# Fitting a minibinder to a response regulator receiver domain

A surface that puts oily side chains beside charged ones poses an awkward chemical problem. A binder has to cover the nonpolar parts closely while offering partners to any polar groups it takes out of water. The site here mixes leucine, phenylalanine and valine with glutamates, a lysine and several amides. It belongs to a response regulator receiver domain protein from Bacteriovoracales.

The target sequence, possibly one domain of the protein: MEKTDLKIMIVDDSEMARTSTKDILEQEGYEVVATVGNAQEALKLSFELNPNLFIIDVVMPQVSGLELAESIVNNFMDAKVIMMSSLDIETVCIDSISTGAQDFLVKPFKKEDLLKSVEKMMHDMIQEQAS

The starting design, an 86-residue minibinder: SRRERRRLAKANKKEIRRLLKLIEKVAEEIGDPAVAEEVKSFVEGLEGVIATEKNPNVLRADVQIARGRYARDEALKAELERLRNN

The two are predicted to dock like this:
Amino acid sequence: MEKTDLKIMIVDDSEMARTSTKDILEQEGYEVVATVGNAQEALKLSFELNPNLFIIDVVMPQVSGLELAESIVNNFMDAKVIMMSSLDIETVCIDSISTGAQDFLVKPFKKEDLLKSVEKMMHDMIQEQAS
Amino acid sequence: SRRERRRLAKANKKEIRRLLKLIEKVAEEIGDPAVAEEVKSFVEGLEGVIATEKNPNVLRADVQIARGRYARDEALKAELERLRNN
Repeated sequence: MEKTDLKIMIVDDSEMARTSTKDILEQEGYEVVATVGNAQEALKLSFELNPNLFIIDVVMPQVSGLELAESIVNNFMDAKVIMMSSLDIETVCIDSISTGAQDFLVKPFKKEDLLKSVEKMMHDMIQEQAS
Repeated sequence: SRRERRRLAKANKKEIRRLLKLIEKVAEEIGDPAVAEEVKSFVEGLEGVIATEKNPNVLRADVQIARGRYARDEALKAELERLRNN
């Protein structure tokens, strides 16, 4: 599995955060197939583009990243989800969620933390394919 | 078929509307103004989706979104009741 076999969708209502995350990933050779600002666009494009990695901000207006992530794992069984959250939201979400999100990033996070989480997801996908 | 897909989309929209009413009821029972505002925003978002979305698979994912919200609001209500009683 090569870096470009990863098809990444970024979901975050902040345009600056979407652009920054995309730039970091693309500079490292990853393919970002979409960046979207809300959960409804994310769902629609997911059925069209079939991303295999989702990076989802927890706090978004109307439909949160938590509801979105649960729906994604139920509809895209092979996809991996990285959640991005603050510490106070992370504590509540981890204790109360039966999701399927495979990792989370606590804000503020460093570029290296993002890249390590993505590499972990890719490693896990490779191991699951070899089984 | 196209006819079956339209029937499934209609059924999923009906289920979303049912769930939105349950979510509004739980928010009213919680009685917290911040929760009420979040639920109002959530409901407005999904009402907009079902007004424009026709793909039954996307709408099924939206049913799951509404179910997840309902479960979290019920859990919040239960936690608040627990804290008040202790």

All structures and outcomes here are computed predictions, and real binding may differ.

The binder starts out facing the target with its second and third helices. N57, V58 and A61 gather around target F47, while F42, I65, R69 and R72 lie against target E67. Each mutant is made from the best design so far, the incumbent, and compared with it. Target residues are always marked as such; all others are the binder's.

Mutant 1. F42H/R72I changes a helix 2 phenylalanine resting on target V63 and E67, and a helix 3 arginine that touches target L66 and forms a salt bridge with target E67. The pair is predicted to be very harmful. No reliable binding arrangement emerges, perhaps because a nonpolar contact and a charge pair are weakened together.

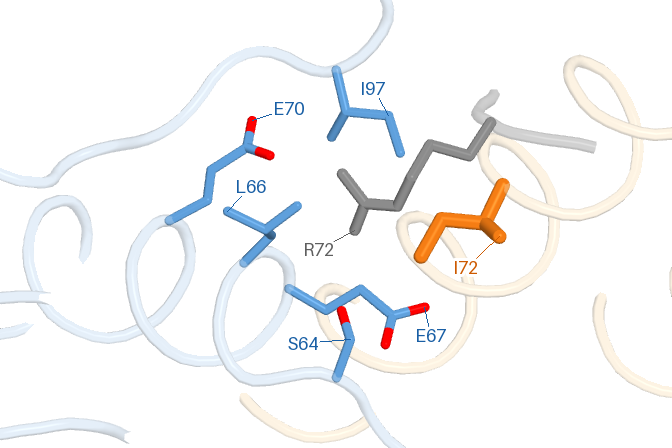
R72I near target L66, E67 and E70, with the old side chain gray, the new one orange and target residues blue. Each close-up shows one of several predicted models, with close polar atoms joined by dashes; the description keeps to bonds found in a majority of the models.

Mutant 2. N57F/A61V enlarges two helix 3 residues that touch target F47. A61 also meets target L43 and makes a backbone hydrogen bond to target S71. This mutant ranks far lower. Its placement on the target is uncertain; crowding around target F47 is plausible, though neither substitution can be singled out.

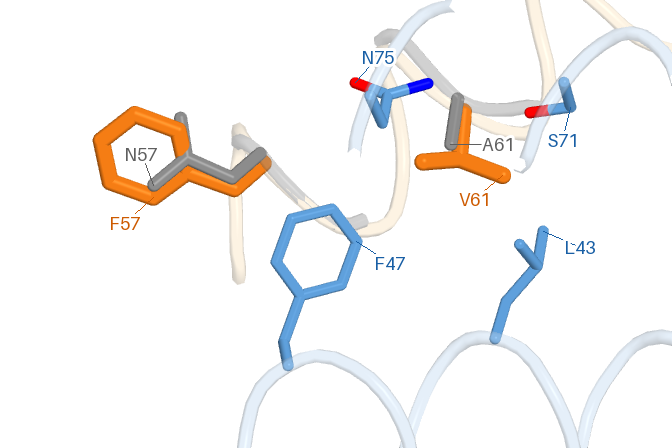
N57F/A61V overlaid on the incumbent, beside target L43, F47, S71 and N75.

Mutant 3. V49T/R72Q alters the helix 2 valine lying against target Q40 and neutralizes the arginine at target L66 and E67. The modelled interface deteriorates. T49 only grazes target Q40, Q72 has no lasting partner, and I65 leaves target L43. R69 gains a salt bridge to target E67, apparently too little to repay those losses.

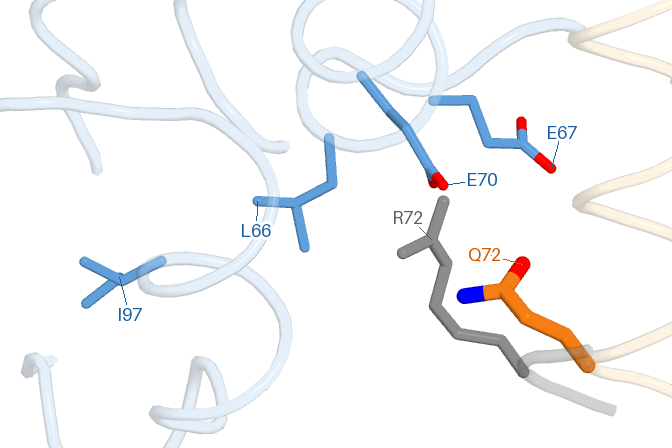
R72Q with target L66, E67, E70 and I97.

Mutant 4. N12H/S41H places histidines on helix 1, where N12 has no regular target contact, and on helix 2, where S41 brushes target Q62. The change is predicted to be harmless, ranking about level, and the starting design stays. H41 now leans on target Q62 while H12 remains unengaged, suggesting that extra contact with this glutamine is worth little.

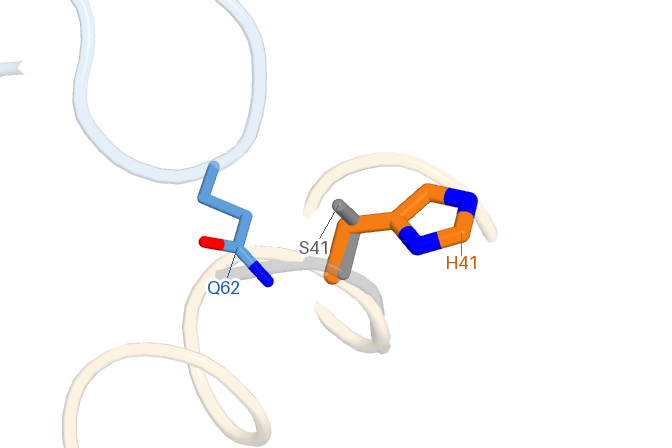
S41H next to target Q62.

Mutant 5. Q64L/R69H replaces the helix 3 glutamine that hydrogen-bonds to target N75 and the arginine lying along target E67. The result is expected to be a much weaker binder. It finds no well-defined position. Leucine's side chain cannot hydrogen-bond and histidine is mostly uncharged, so both may suit this polar stretch poorly.

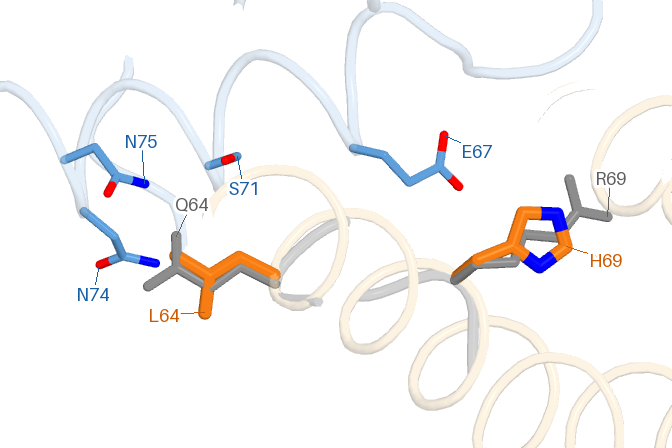
Q64L/R69H overlaid on the incumbent, near target E67, S71, N74 and N75.

Mutant 6. S41L/A61V adds nonpolar bulk to the serine bordering target Q62 and the alanine at target L43, F47 and S71. The modelled interface improves, and this becomes the incumbent. L41 rests on target Q62, while V61 keeps target L43 and F47 and reaches target N75, giving up the backbone hydrogen bond. I65 loses target L43 and E67, and R69 trades packing for a salt bridge with target E67. Valine may fill the hydrophobic patch better, which would point to N57F, or the pairing, as the trouble in mutant 2.

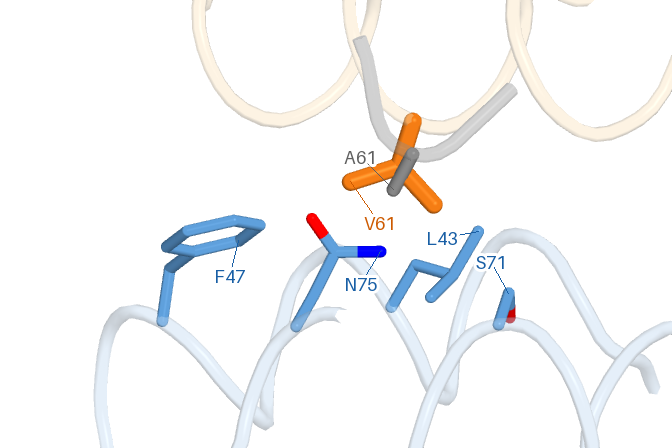
A61V among target L43, F47, S71 and N75.

Mutant 7. G48N/G68R gives side chains to glycines in helices 2 and 3, neither in sustained contact with the target. It ranks higher, and both substitutions are carried forward. R68 lies against target E70, forms a salt bridge with it and hydrogen-bonds to target S71, while F42's packing and R72's salt bridge with target E67 lapse. N48 has no partner. The new charge pair is the likeliest explanation, although replacing either glycine could also steady a helix.

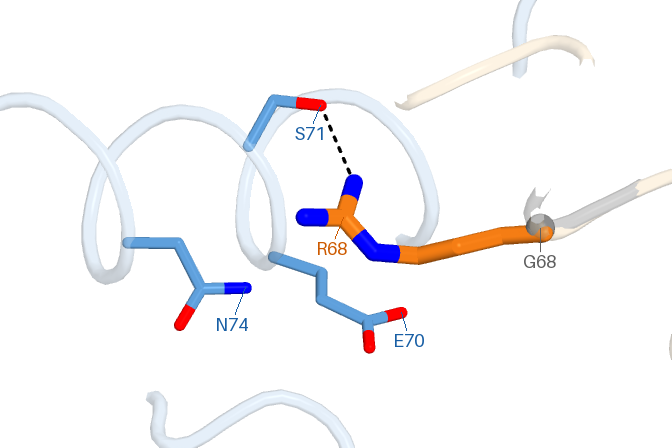
G68R with target E70, S71 and N74.

Mutant 8. G45L/V49Y puts large side chains on helix 2, where G45 skims target Q62 and V49 meets target Q40. The mutant falls far down the ranking. The prediction cannot settle on a complex, possibly because this face of the helix lies too near the target for so much bulk.

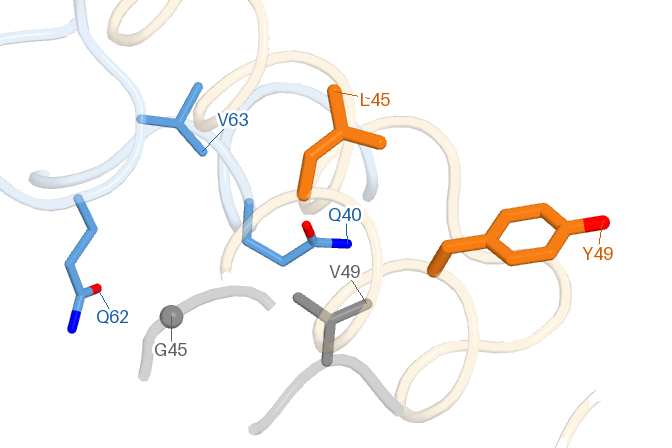
G45L/V49Y overlaid on the incumbent, beside target Q40, Q62 and V63.

Mutant 9. V61A/R68G restores two starting residues, removing the valine at target L43, F47 and N75 and the arginine at target E70 and S71. The modelled interface deteriorates sharply. A61 recovers its original contacts and some packing returns elsewhere, but G68 hardly reaches target E70 and R69 loses its salt bridge. Since L41 and N48 remain, V61 and R68 evidently matter as a pair, in unknown shares.

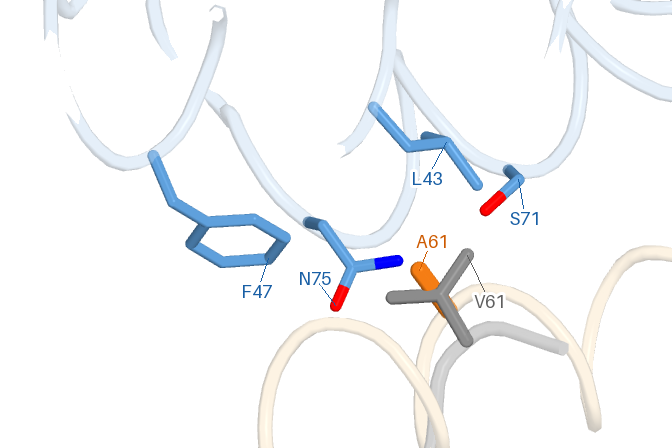
V61A among target L43, F47, S71 and N75.

Mutant 10. F42R/R68H swaps out the ring on target V63 and the arginine at target E70 and S71. Predicted binding is much weaker, and no dependable complex forms. A charge is probably unwelcome against the target's valine, and histidine may lack the reach and charge to serve its glutamate.

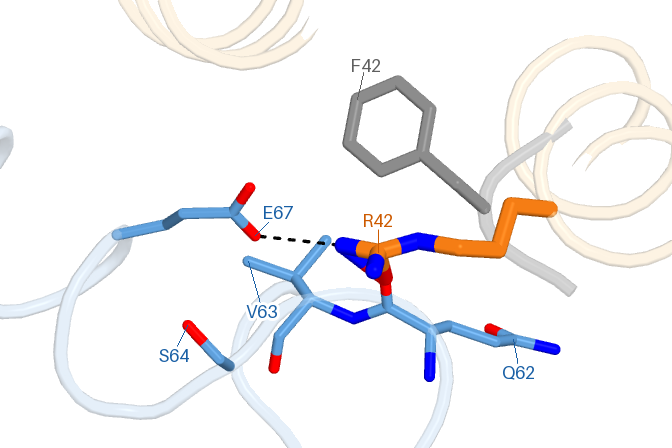
F42R near target Q62, V63, S64 and E67.

Mutant 11. Q64M/I65R changes helix 3 neighbours: Q64 hydrogen-bonds to target N75, and I65 sits against target V63 and S71. This ranks far below the incumbent. The binder adopts a different orientation in which neither new residue holds the target. A lost hydrogen bond and a charge in the middle of the interface could each disfavor the earlier fit.

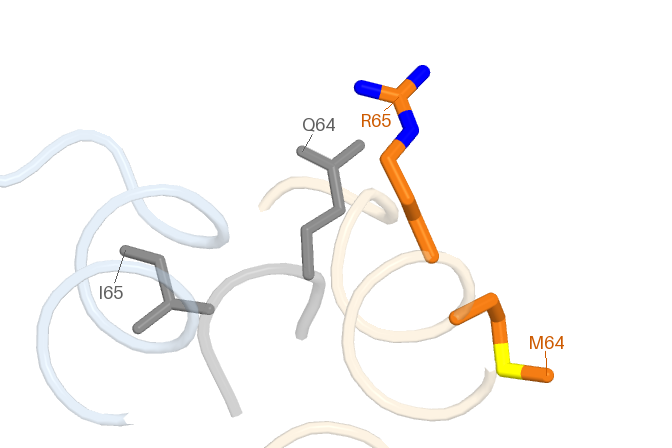
Q64M/I65R, with the incumbent binder superimposed on the mutant.

Mutant 12. L41M/R68V exchanges the leucine at target Q62 and the arginine paired with target E70. Together they are predicted to be highly damaging, leaving the binder's position unresolved. Leucine to methionine is conservative, so suspicion falls on the short, uncharged valine, which cannot reproduce arginine's polar bonds.

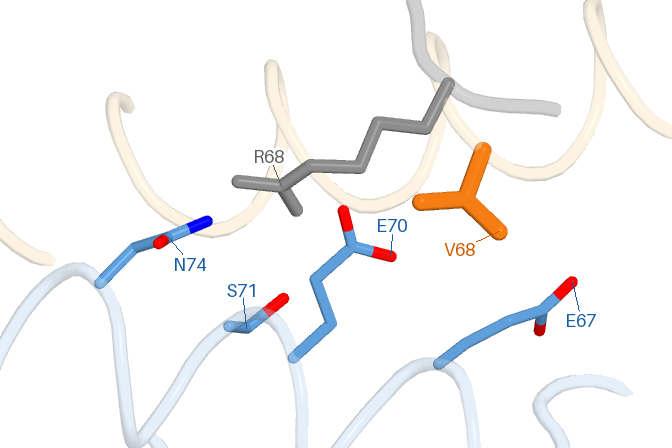
R68V with target E67, E70, S71 and N74.

Mutant 13. L41F/N57Y introduces aromatic rings where L41 meets target Q62 and N57 meets target F47. A far weaker binder is expected. There is no trustworthy placement, as with phenylalanine at 57 in mutant 2. That position may lack room for a ring, though F41 could contribute here.

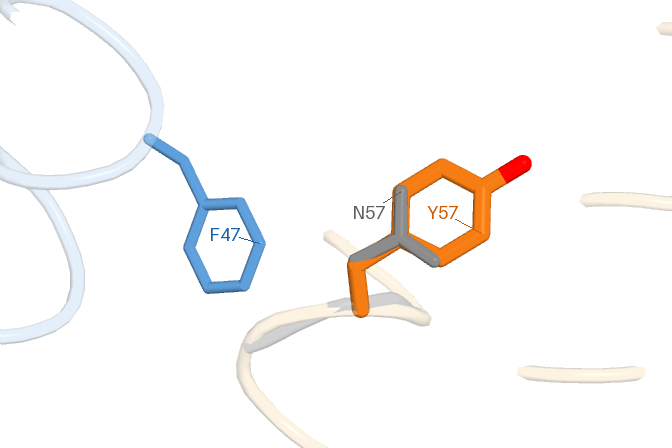
N57Y overlaid on the incumbent, next to target F47.

Mutant 14. R60Y/V61N replaces a helix 3 arginine in glancing contact with target N75 and the valine on target L43, F47 and N75. The ranking drops steeply. The binder docks differently, with N61 touching target S96 and hydrogen-bonding to the backbone of target D95, and Y60 unengaged. A polar amide probably makes a poor cover for the original hydrophobic patch.

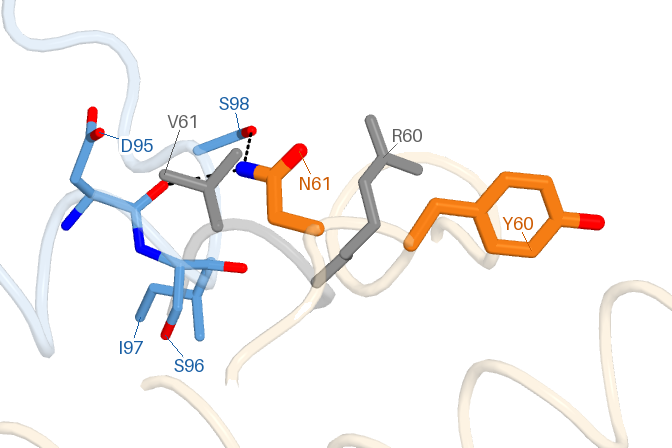
R60Y/V61N near target D95, S96, I97 and S98, with the incumbent binder superimposed.

Mutant 15. N57W/D62Y enlarges the asparagine at target F47 and a helix 3 aspartate that hydrogen-bonds to target Q40. The modelled interface deteriorates badly. The binder shifts, bringing W57 to target P61 and Q62 and Y62 to target L87, while L41 leaves target Q62. The rings may simply not fit the earlier arrangement.

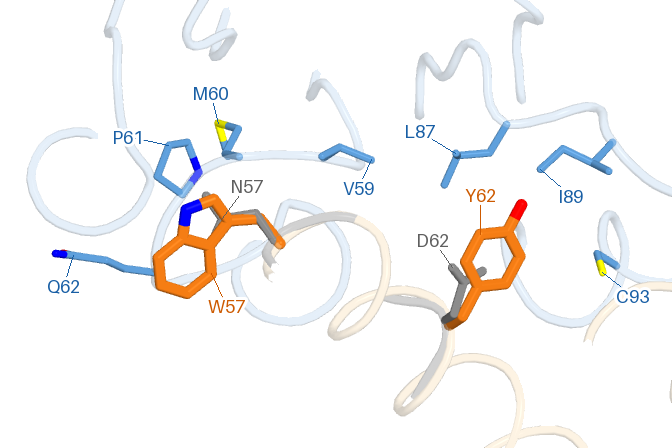
N57W/D62Y near target P61, Q62 and L87, with the incumbent binder superimposed.

Mutant 16. L41S/D73Y returns the leucine on target Q62 to serine and replaces a helix 3 aspartate that has no persistent target contact. The pair is predicted to be helpful and becomes the incumbent. S41 only brushes target Q62 and Y73 finds no partner, so their own contacts do not explain the gain. Nearby, R69 adds a hydrogen bond to the backbone of target Q62, and R72 regains its salt bridge to target E67. Removing the negative charge at 73 may free these arginines to face the target.

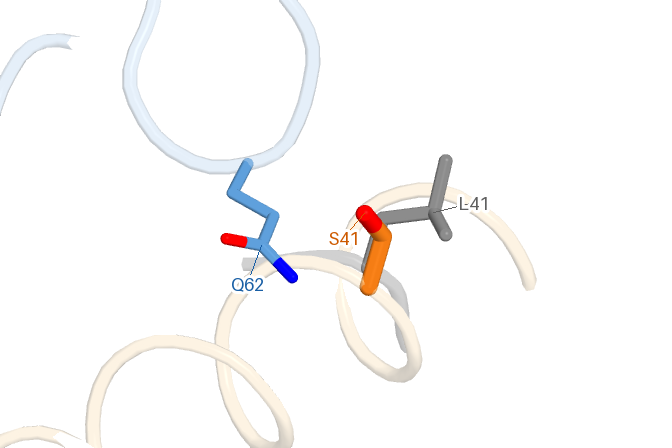
L41S next to target Q62.

Mutant 17. F42E/V58I makes the residue on target V63 acidic and lengthens the helix 3 valine on target F47. It ranks much lower. E42 loses hold of the target, V61 leaves target N75, and I65 leaves target S71. Meanwhile I58 adds target K44, V49 reaches target Q62, and R68 hydrogen-bonds to target S71. These gains seemingly cannot replace the nonpolar cover that phenylalanine provides.

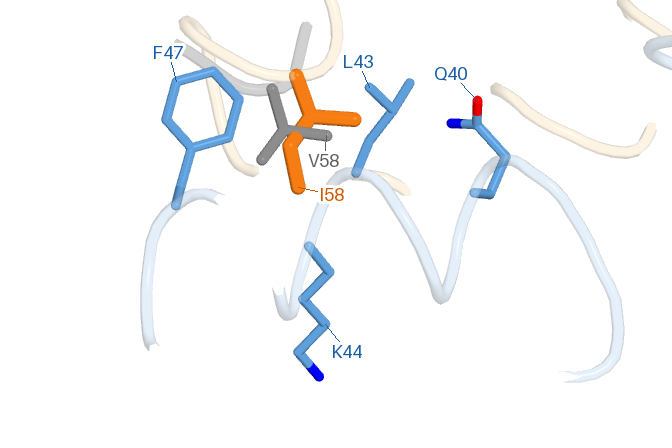
V58I with target Q40, L43, K44 and F47.

Mutant 18. V58W/R72N changes that same valine at target F47, along with the arginine now bridging target E67 and E70. The predicted effect is severely harmful, with no clear docking position. Tryptophan may overfill the valine's space, while asparagine is short and cannot form salt bridges.

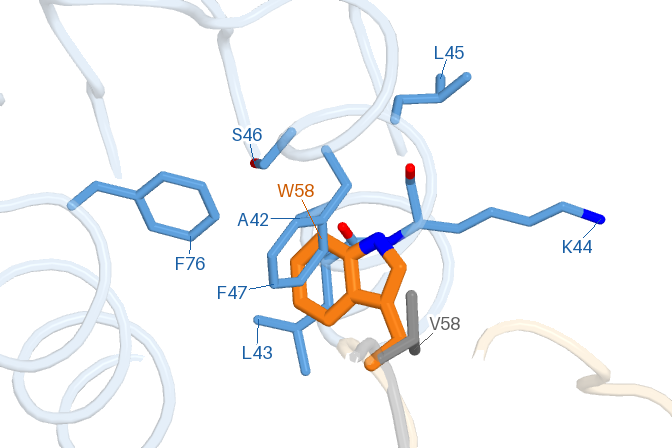
V58W overlaid on the incumbent, near target L43, K44, F47 and F76.

Mutant 19. F42M/E53R replaces the ring on target V63 and reverses the charge of a loop glutamate at the fringe of target Q40 and K44. This is expected to bind far more weakly. The complex is too uncertain to read contacts from. Flexible methionine may pack less well than the ring, and R53 may repel target K44.

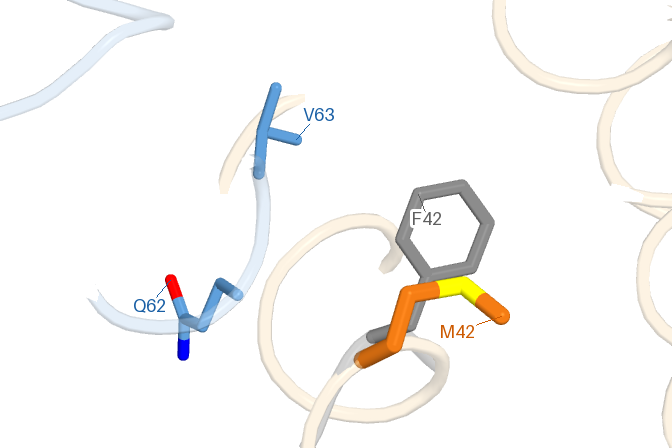
F42M overlaid on the incumbent, beside target Q62 and V63.

The best design overall is mutant 16, which carries G48N/A61V/G68R/D73Y, with position 41 back at serine. It ranks far above the starting design, and its interface is predicted with confidence.

Its sequence: SRRERRRLAKANKKEIRRLLKLIEKVAEEIGDPAVAEEVKSFVEGLENVIATEKNPNVLRVDVQIARRRYARYEALKAELERLRNN

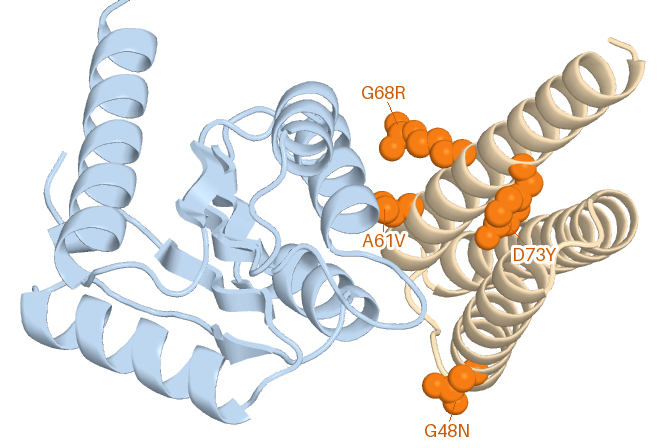
The final complex, with the target pale blue, the binder pale orange and the side chains of G48N/A61V/G68R/D73Y as orange spheres.

What does this target want from a binder? Substitutions come in pairs throughout, so preferences at single positions are inferences. At the hydrophobic patch, the predictions favor compact side chains on helix 3: V61 against target L43 and F47, with N57 and V58 also on target F47. They favor nonpolar cover for target V63 too, supplied by I65 and F42. Every mutant that replaces F42 ranks far lower, even with methionine.

Around that core, the predictions favor matched polar groups. Long, positive side chains serve the acidic patch, with R68 on target E70, R69 on target E67 and the backbone of target Q62, and R72 spanning both glutamates. R60 and Q64 hydrogen-bond to target N75, and D62 does so to target Q40, where V49 also rests. Position 41 appears to need no bulk, and position 73 may be better without a negative charge.

The predictions disfavor aromatic rings at 57, 58 or 62, added bulk at 45 and 49, polar or charged groups at 42, 61 or 65, and replacing the arginines that face the target's glutamates.